Student: The target is a Methanocorpusculum thiamine-phosphate synthase ThiN domain-containing protein: MGAGAQSAVLRDLQKAHGKLQDVSRYIIPRDDLAIAYATADAVDKKGVAIARGSSVGFGVDEPIVKTLLTVRRFDPTIRSAACIRYEDDILATAVETLRDVEVYDPEKFPAGISTMDWGIASVCRKGVPLAIANPESSRGPGRICLLGTTPEEVANRILIISQRLTYIDI

The starting nanobody is: EVKLVESGGGLVQPGGSLRLSCAASGSISRMVDMGWYRQTPGKQRDLVADIRRSGSTYYGDSVKGRFTISRDNTKNTVYLQMNSLKPEDTAVYYCYGIKGIHQEYWGQGTQVTVSS

Co-folded model of the target and the binder:
């Protein structure tokens, strides 16, 4: 992977992350959104950048990186992921907006595989959806993880979900 | 509509303790997050601590180990126990609660001053 390709990844990631600064804390808890963006040939965390707050960089060991790398085993054109809060109304809006949303129960899968998320892999066996969601469990908080080819695409979909949820509640 | 009212702020010496309270005018049992931000003049608000409906807590790095957040749904109140206070903790502390997309509530703030 060349330095120019990594610089482009970081630039695009930072721009997309910036689009989400004003999204409700209901959708992005604690204003703490992470967006991941993989280089086209990424096979491990060294090829995946994360933006979170003011921090951006490659090689970070976080759950969203494992999620994205798992998804990429099934569809390597998917290069970006971001997760939002799991609540019934947010999930319903995501399903209405994206249609192709799959939900799995983390309690039904083994814990603790460093390079593969078995729940994510189970969902992806039939084809990679536009989002994968799980409820809160003993394994961690609930989340709705949006998937896309670019971080701009993922960020735009979060904005649309946010707008629709805002509009419906009015 | 939920109104949040903070209390318990004041002047305290370094090393001292304060307990902030945030009383809600309605039920907090359905609040997905409740917590505290703080702000010093000319700076952005910092997330101090929050507590989810599940009881899961989060603390900012600068307060971890010194502050404890708790939530009493029967009294519709959130507390922030602040121990080992430092001059850097001087700020206006704001209580917040989140119930839904259009249901983000903020208190008016309470001043905490840590000074010799």
């Amino acid at each position: 992977m060349g330095a120019g390709a990594q610089s482009a990844v970081l630039r695009d990631l930072q721009k997309a992350h910036g689009k989400l600064q004003d999204v409700s804390r209901y959708i992005i808890p604690r204003d703490d959104l992470a967006i991941a963006y993989a280089t086209a040939d990424a096979v491990d965390k060294k090829g995946v950048a994360i933006a979170r707050g003011s921090s951006v960089g490659f090689g970070v060991d976080e759950p969203i990186v494992k999620t994205l790398l798992t998804v990429r085993r099934f569809d390597p054109t998917i290069r970006s992921a971001a997760c939002i809060r799991y609540e019934d109304d947010i999930l319903a809006t995501a399903v209405e907006t994206l249609r192709d949303v799959e939900v799995y129960d983390p309690e039904k899968f083994p814990a603790g595989i460093s390079t593969m998320d078995w729940g994510i892999a189970s969902v992806c066996r039939k084809g990679v959806p536009l989002a994968i969601a799980n409820p809160e469990s003993s394994r961690g908080p609930g989340r709705i993880c949006l998937l896309g080819t670019t971080p701009e695409e993922v960020a735009n979909r979060i904005l649309i979900i946010s707008q629709r949820l805002t509009y419906i509640d009015i | 509509e939920v109104k949040l009212v903070e209390s318990g702020g004041g002047l305290v010496q370094p090393g001292g303790s304060l307990r902030l309270s945030c009383a809600a005018s309605g039920s907090i049992s359905r609040m997905v997050d409740m917590g505290w931000y703080r702000q010093t003049p000319g700076k952005q608000r910092d997330l101090v601590a929050d507590i989810r409906r599940s009881g899961s807590t989060y603390y900012g790095d600068s307060v971890k180990g010194r502050f404890t957040i708790s939530r009493d749904n029967t009294k519709n109140t959130v507390y922030l126990q602040m121990n080992s206070l430092k001059p850097e903790d001087t700020a206006v502390y704001y209580c917040y609660g989140i119930k839904g997309i259009h249901q983000e509530y903020w208190g008016q703030g309470t001043q905490v001053t840590v000074s010799s």

How does it sit?

Tutor: Every structure, gain, loss and neutral effect here is a computational estimate, not a measurement. Numbering runs sequentially along each chain. The binder's Val32, Ile98 and Ile101 gather around target Tyr26, while its Asp33, Asp50, Arg53 and Glu104 form salt bridges with target Arg85, Arg30, Glu87 and Arg25, respectively.

Student: Does the G100W, H102Y, E104D mutant lose or gain affinity?

Tutor: It is predicted to lose a great deal. In the baseline, our best design so far, Gly100 grazes target Tyr26, His102 rests on target Thr166 and Asp169, and Glu104 pairs with target Arg25. The mutant has no reliable pose, so crowding by the rings or a shorter acid's poor reach are only guesses.

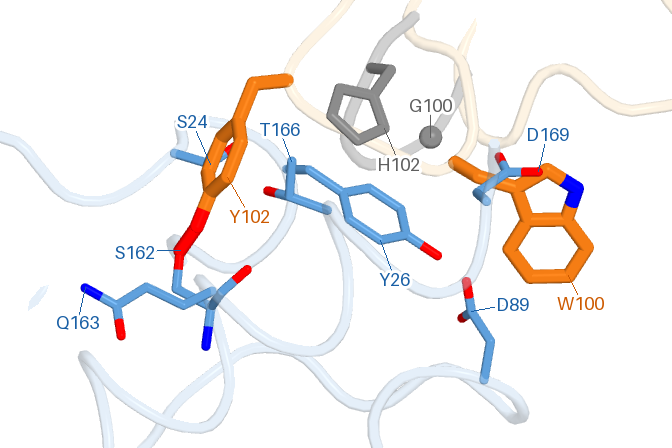
H102Y and G100W near target Tyr26, Thr166 and Asp169, with old side chains gray, new ones orange and target residues blue. Only one of the repeated predictions is pictured each time, with dashes for its possible hydrogen bonds; the description keeps to bonds found in a majority of the models.

Student: Do V32A and R53K strengthen the binder's hold?

Tutor: No, predicted binding stays roughly where it was, and the baseline stands. Ala32 keeps valine's contact with target Tyr26 but drops Arg85 and Glu87. Lys53 preserves the salt bridge to target Glu87, suggesting either positive side chain can serve.

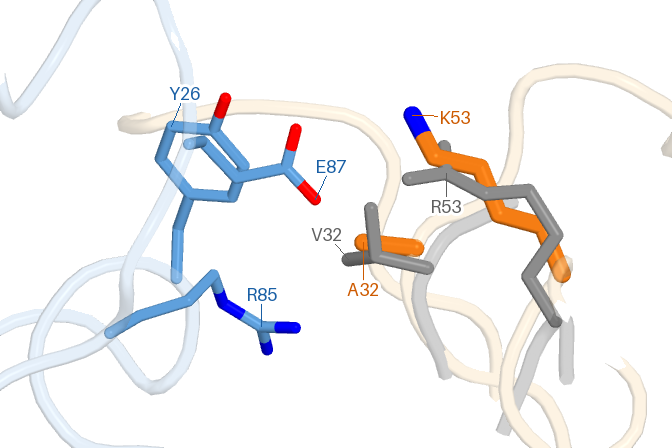
V32A and R53K with target Tyr26, Arg85 and Glu87.

Student: I'm thinking about D50S, S56N and G100S. Worth it?

Tutor: Probably not; binding is predicted to fall sharply, with no dependable pose. Serine cannot reproduce Asp50's salt bridge to target Arg30, which may matter. Ser56 and Gly100 only brush the target, but their swaps could contribute too.

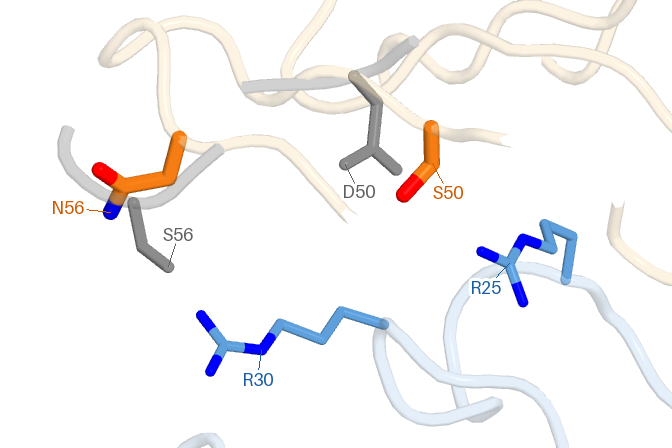
D50S and S56N with target Arg25 and Arg30.

Student: Could R53N with I101L weaken the interaction?

Tutor: Yes, a large weakening is predicted, and the mutant's placement is uncertain. Asparagine lacks the charge that pairs Arg53 with target Glu87. Leucine branches differently from Ile101 and might fit less well against target Tyr26, Leu165 and Thr166.

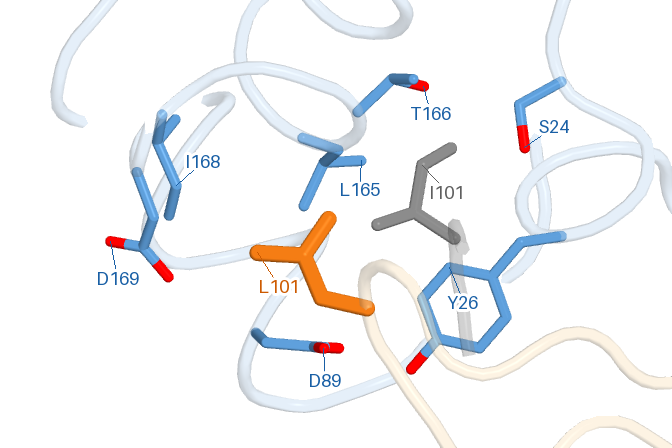
I101L with target Tyr26, Leu165, Thr166 and Asp169.

Student: Are R52E, Y58W and Q103N tolerated without loss of affinity?

Tutor: Yes, and predicted affinity even improves. Binder Arg52 sits near the like charges of target Arg30 and Arg85, whereas Glu52 bridges to target Arg85 and Arg143, though near target Asp32. Trp58 keeps tyrosine's contact with target Arg30 and adds Asp31; position 103 makes no steady contact either way. Binder Asp50 loses its Arg30 bridge. Turning repulsion into attraction plausibly helps, but the swaps share the credit, and all enter the baseline.

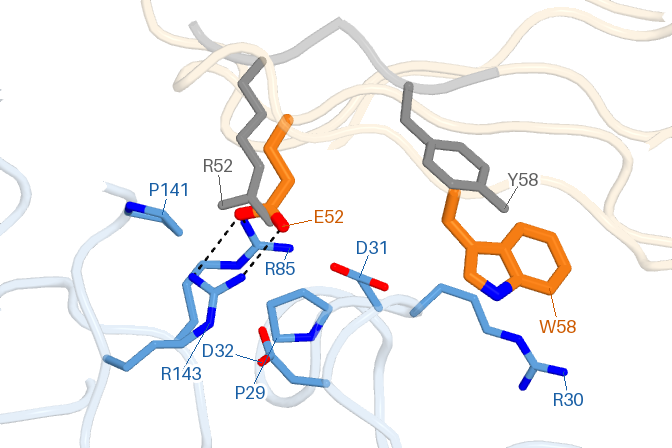
R52E and Y58W with target Arg30, Asp31, Arg85 and Arg143.

Student: Before I order M31L with V32D, does the pair hurt binding?

Tutor: No, it is predicted to help, and both carry forward. Position 31 has no steady contact before or after, and binder Asp32 gives up valine's contacts with target Tyr26, Arg85 and Glu87. The pose shifts: framework Tyr37, Lys43 and Gln44 reach target Asp32, Ser54 and Gln21, respectively. Binder Glu52 leaves both target Asp32 and Arg85. The gain may come from this reseating.

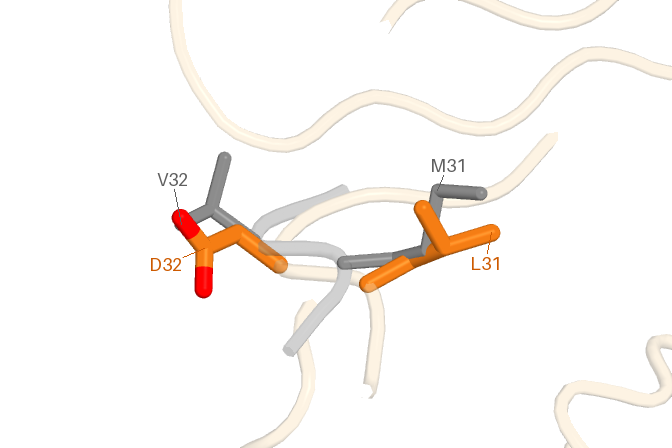
V32D and M31L, with the old binder laid onto the new pose.

Student: Does the R30S, D33E mutant lose or gain affinity against that baseline?

Tutor: It gains in the prediction and becomes the baseline. Glu33 keeps aspartate's bridge to target Arg85 and also lies against target Arg30, perhaps thanks to its extra methylene. Binder Trp106 now meets target Arg25. The binder's own position 30 has no lasting contact as arginine or serine, though shedding positive charge might suit this arginine-rich site.

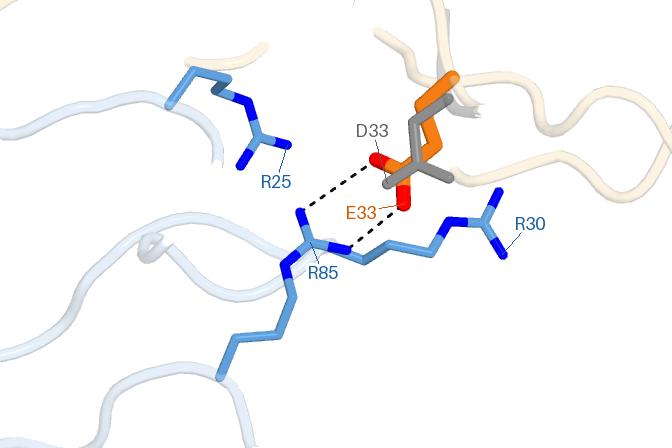
D33E with target Arg25, Arg30 and Arg85.

Student: Do W58Y and I101Y strengthen the hold?

Tutor: No, modelled binding gets weaker. Tyr58 keeps target Asp31 and adds Arg30; Tyr101 keeps target Tyr26, Leu165 and Thr166 and adds Asp169. Binder Trp106 loses target Arg25, but the contacts don't clearly explain the decline. Touching more residues need not mean fitting better.

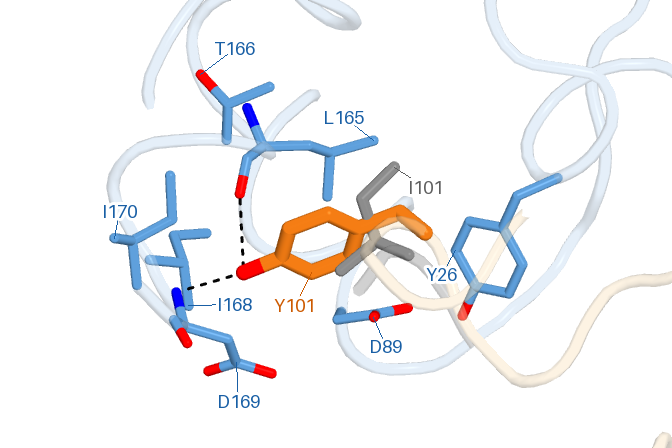
I101Y with target Tyr26, Leu165, Thr166 and Asp169.

Student: How about E33Y with I98Q? Worth trying?

Tutor: Probably not; a steep fall is predicted, without a trustworthy pose. Tyr33 removes the charge that pairs with target Arg85, and Gln98 puts a polar amide where isoleucine nestles against target Arg25 and Tyr26. Either could be costly.

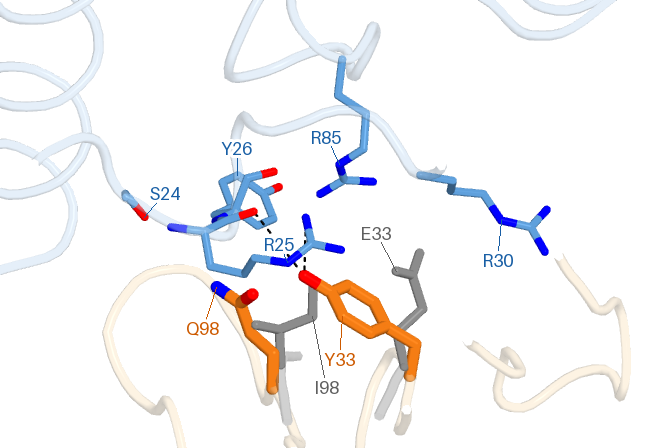
E33Y and I98Q with target Arg25, Tyr26, Arg30 and Arg85.

Student: Could Y96E and G100S weaken the interaction?

Tutor: Yes, they are expected to weaken it greatly, and no clear pose emerges. Tyr96 both leans on and hydrogen-bonds to target Arg25. Glutamate offers a complementary charge but may not replace the ring's packing. Changing Gly100, beside target Tyr26, is another suspect.

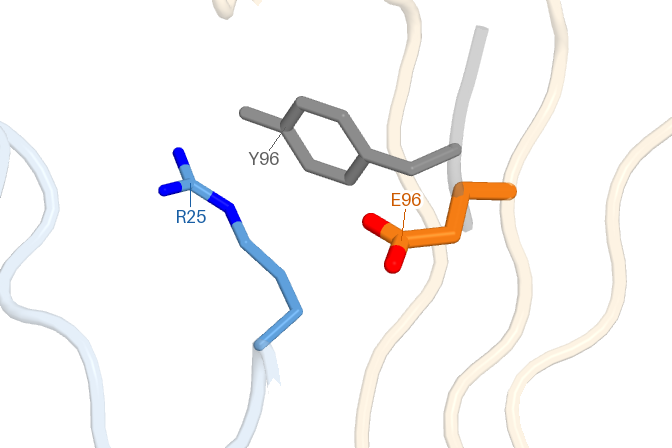
Y96E with target Arg25.

Student: Are G100Y and I101Q tolerated without losing affinity?

Tutor: No, much of the predicted affinity is lost. Tyr100 presses on target Tyr26, which glycine only skims, but Gln101 trades isoleucine's contacts with target Tyr26, Leu165 and Thr166 for Asp89. Binder Trp106 also leaves target Arg25. That largely nonpolar patch around position 101 may be poorly served by an amide.

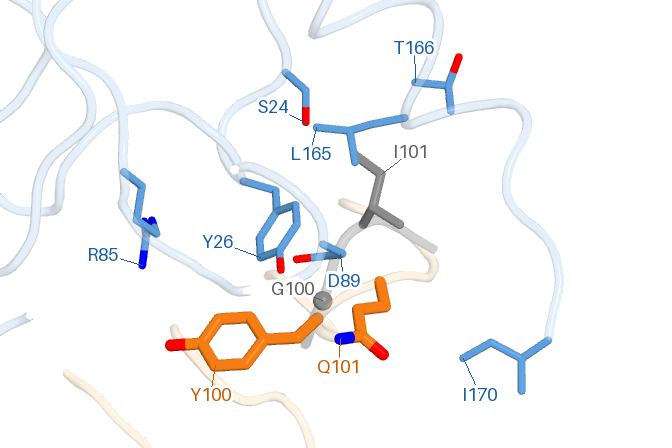
I101Q and G100Y with target Tyr26, Asp89, Leu165 and Thr166.

Student: Before E33D and E104D go on the order sheet, do they hurt binding?

Tutor: Yes, computed binding suffers badly. Asp33 still bridges to target Arg85 but no longer touches Arg30. Asp104 retains hydrogen bonds to target Ser24 and the Arg25 backbone, yet loses glutamate's packing against both. Binder Asp50 and Ser56 also lose hydrogen bonds to target Arg30. With charge unchanged, side-chain length seems to matter.

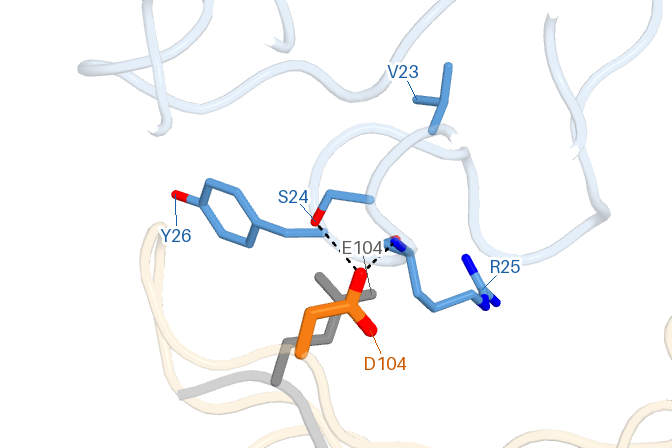
E104D with target Ser24, Arg25 and Tyr26.

Student: Could you tell me whether E33R, E52P and S56R lose or gain affinity?

Tutor: They lose heavily in the prediction, leaving no credible pose. In the baseline, Glu33 pairs with target Arg85, while Glu52 now pairs with target Arg30 and Ser56 hydrogen-bonds to it. Removing both acids and adding arginines probably creates repulsion, and proline may distort CDR2.

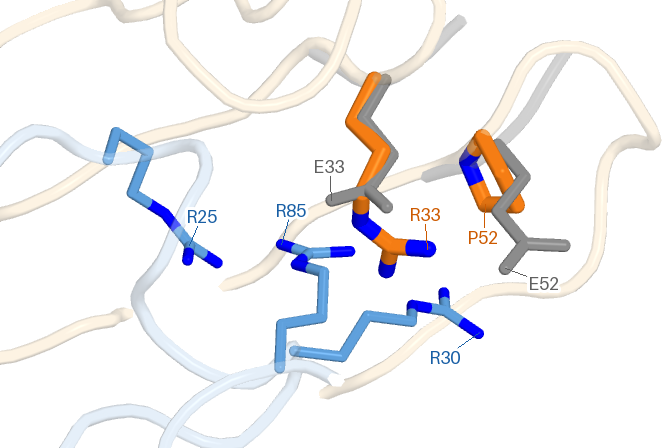
E33R and E52P, laid onto the baseline pose, with target Arg25, Arg30 and Arg85.

Student: Do E52R, W58Y and G100K tighten the binder's grip?

Tutor: No, predicted binding gets far weaker, and the pose is unresolved. Arg52 would replace a salt bridge to target Arg30 with a like charge. Tyr58 shrinks the ring on target Asp31, and Lys100 adds bulk and charge near target Tyr26. Their effects can't be separated.

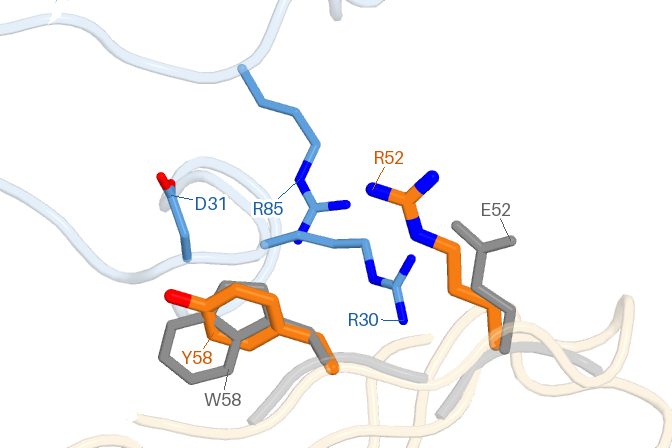
E52R and W58Y, laid onto the baseline pose, with target Arg30, Asp31 and Arg85.

Student: I'm considering S56L with Y96W. Worthwhile?

Tutor: Probably not; binding is expected to drop a long way, with no convincing pose. Ser56 hydrogen-bonds to target Arg30 and Tyr96 to target Arg25. Both swaps remove a hydroxyl and add bulk, which may disrupt those arginine contacts.

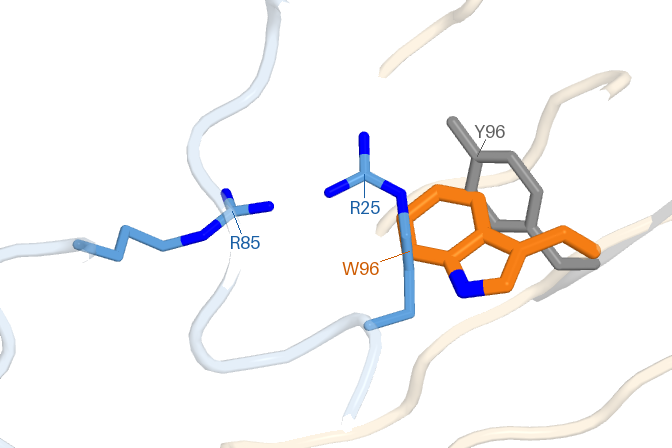
Y96W, laid onto the baseline pose, with target Arg25 and Arg85.

Student: Could I51L, T57Y and G100L weaken binding?

Tutor: Yes, the predicted loss is large. Binder positions 51 and 57 hardly reach target Arg30 before or after, and Leu100 loses glycine's faint contact with target Tyr26. Binder Tyr37 and Ile101 lose packing on target Asp32 and Thr166, respectively, but polar contacts appear elsewhere. These changes don't readily explain so big a drop.

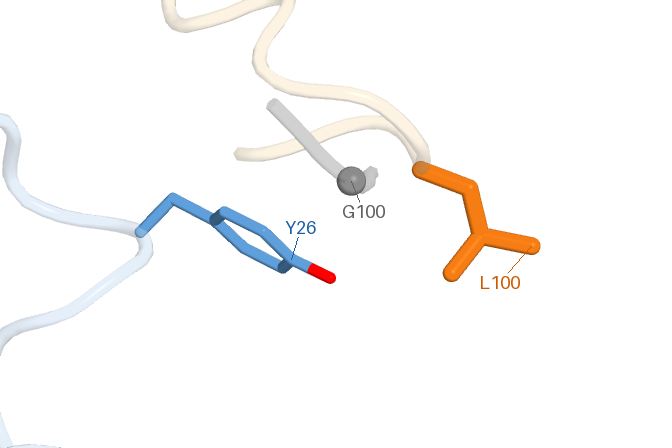
G100L with target Tyr26.

Student: Is the D50Y, T57I, H102K mutant tolerated?

Tutor: No, modelled affinity drops greatly. Tyr50 still touches target Arg30 but forfeits aspartate's salt bridges to both Arg25 and Arg30, and Ile57 loses a marginal contact. Lys102 exchanges histidine's hydrogen bond to the target Ile168 backbone for a bridge to Asp169. Binder Tyr37 and Leu47 also lose contacts. The new pairing apparently cannot cover those losses.

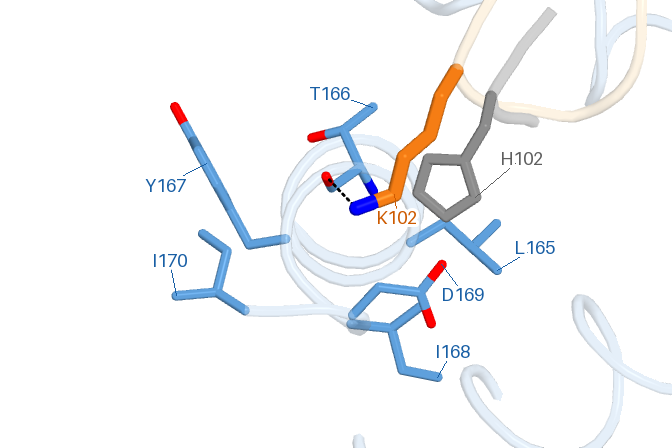
H102K with target Thr166, Ile168 and Asp169.

Student: Which design comes out best overall?

Tutor: The one carrying R30S, M31L, V32D, D33E, R52E, Y58W and Q103N. It is predicted to bind far better than the start, with a confidently modelled interface: EVKLVESGGGLVQPGGSLRLSCAASGSISSLDEMGWYRQTPGKQRDLVADIERSGSTWYGDSVKGRFTISRDNTKNTVYLQMNSLKPEDTAVYYCYGIKGIHNEYWGQGTQVTVSS

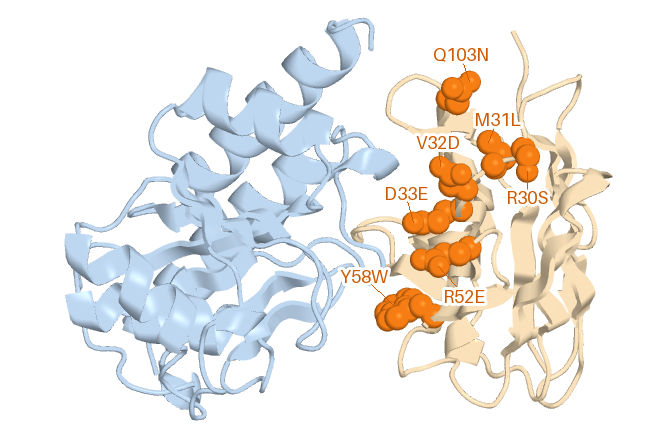
The final complex, with the target pale blue, the binder pale orange and side chains that differ from the start as orange spheres.

Student: So what does this target want from a binder?

Tutor: The predictions favor acids facing its arginines: Glu33 at target Arg85, Asp50 at target Arg25 and Arg30, and Glu52 at target Arg30. Glutamates at binder positions 33 and 104 are preferred over a pair of aspartates. Around those charges, Ser56 hydrogen-bonds to target Arg30, while Tyr96 and Trp106 lie against target Arg25.

They also favor nonpolar packing, with Ile98 and Ile101 around target Tyr26 and Trp58 on target Asp31. The framework contributes through Tyr37 and Leu47 at target Asp32, and Lys43 and Asp46 at target Ser54.

They argue against positive charges facing the arginines, removing the acids or hydroxyls there, and polar replacements for those isoleucines. Keeping binder Gly100 also looks prudent: every mutant replacing it is predicted to bind far worse, although each carries other swaps too.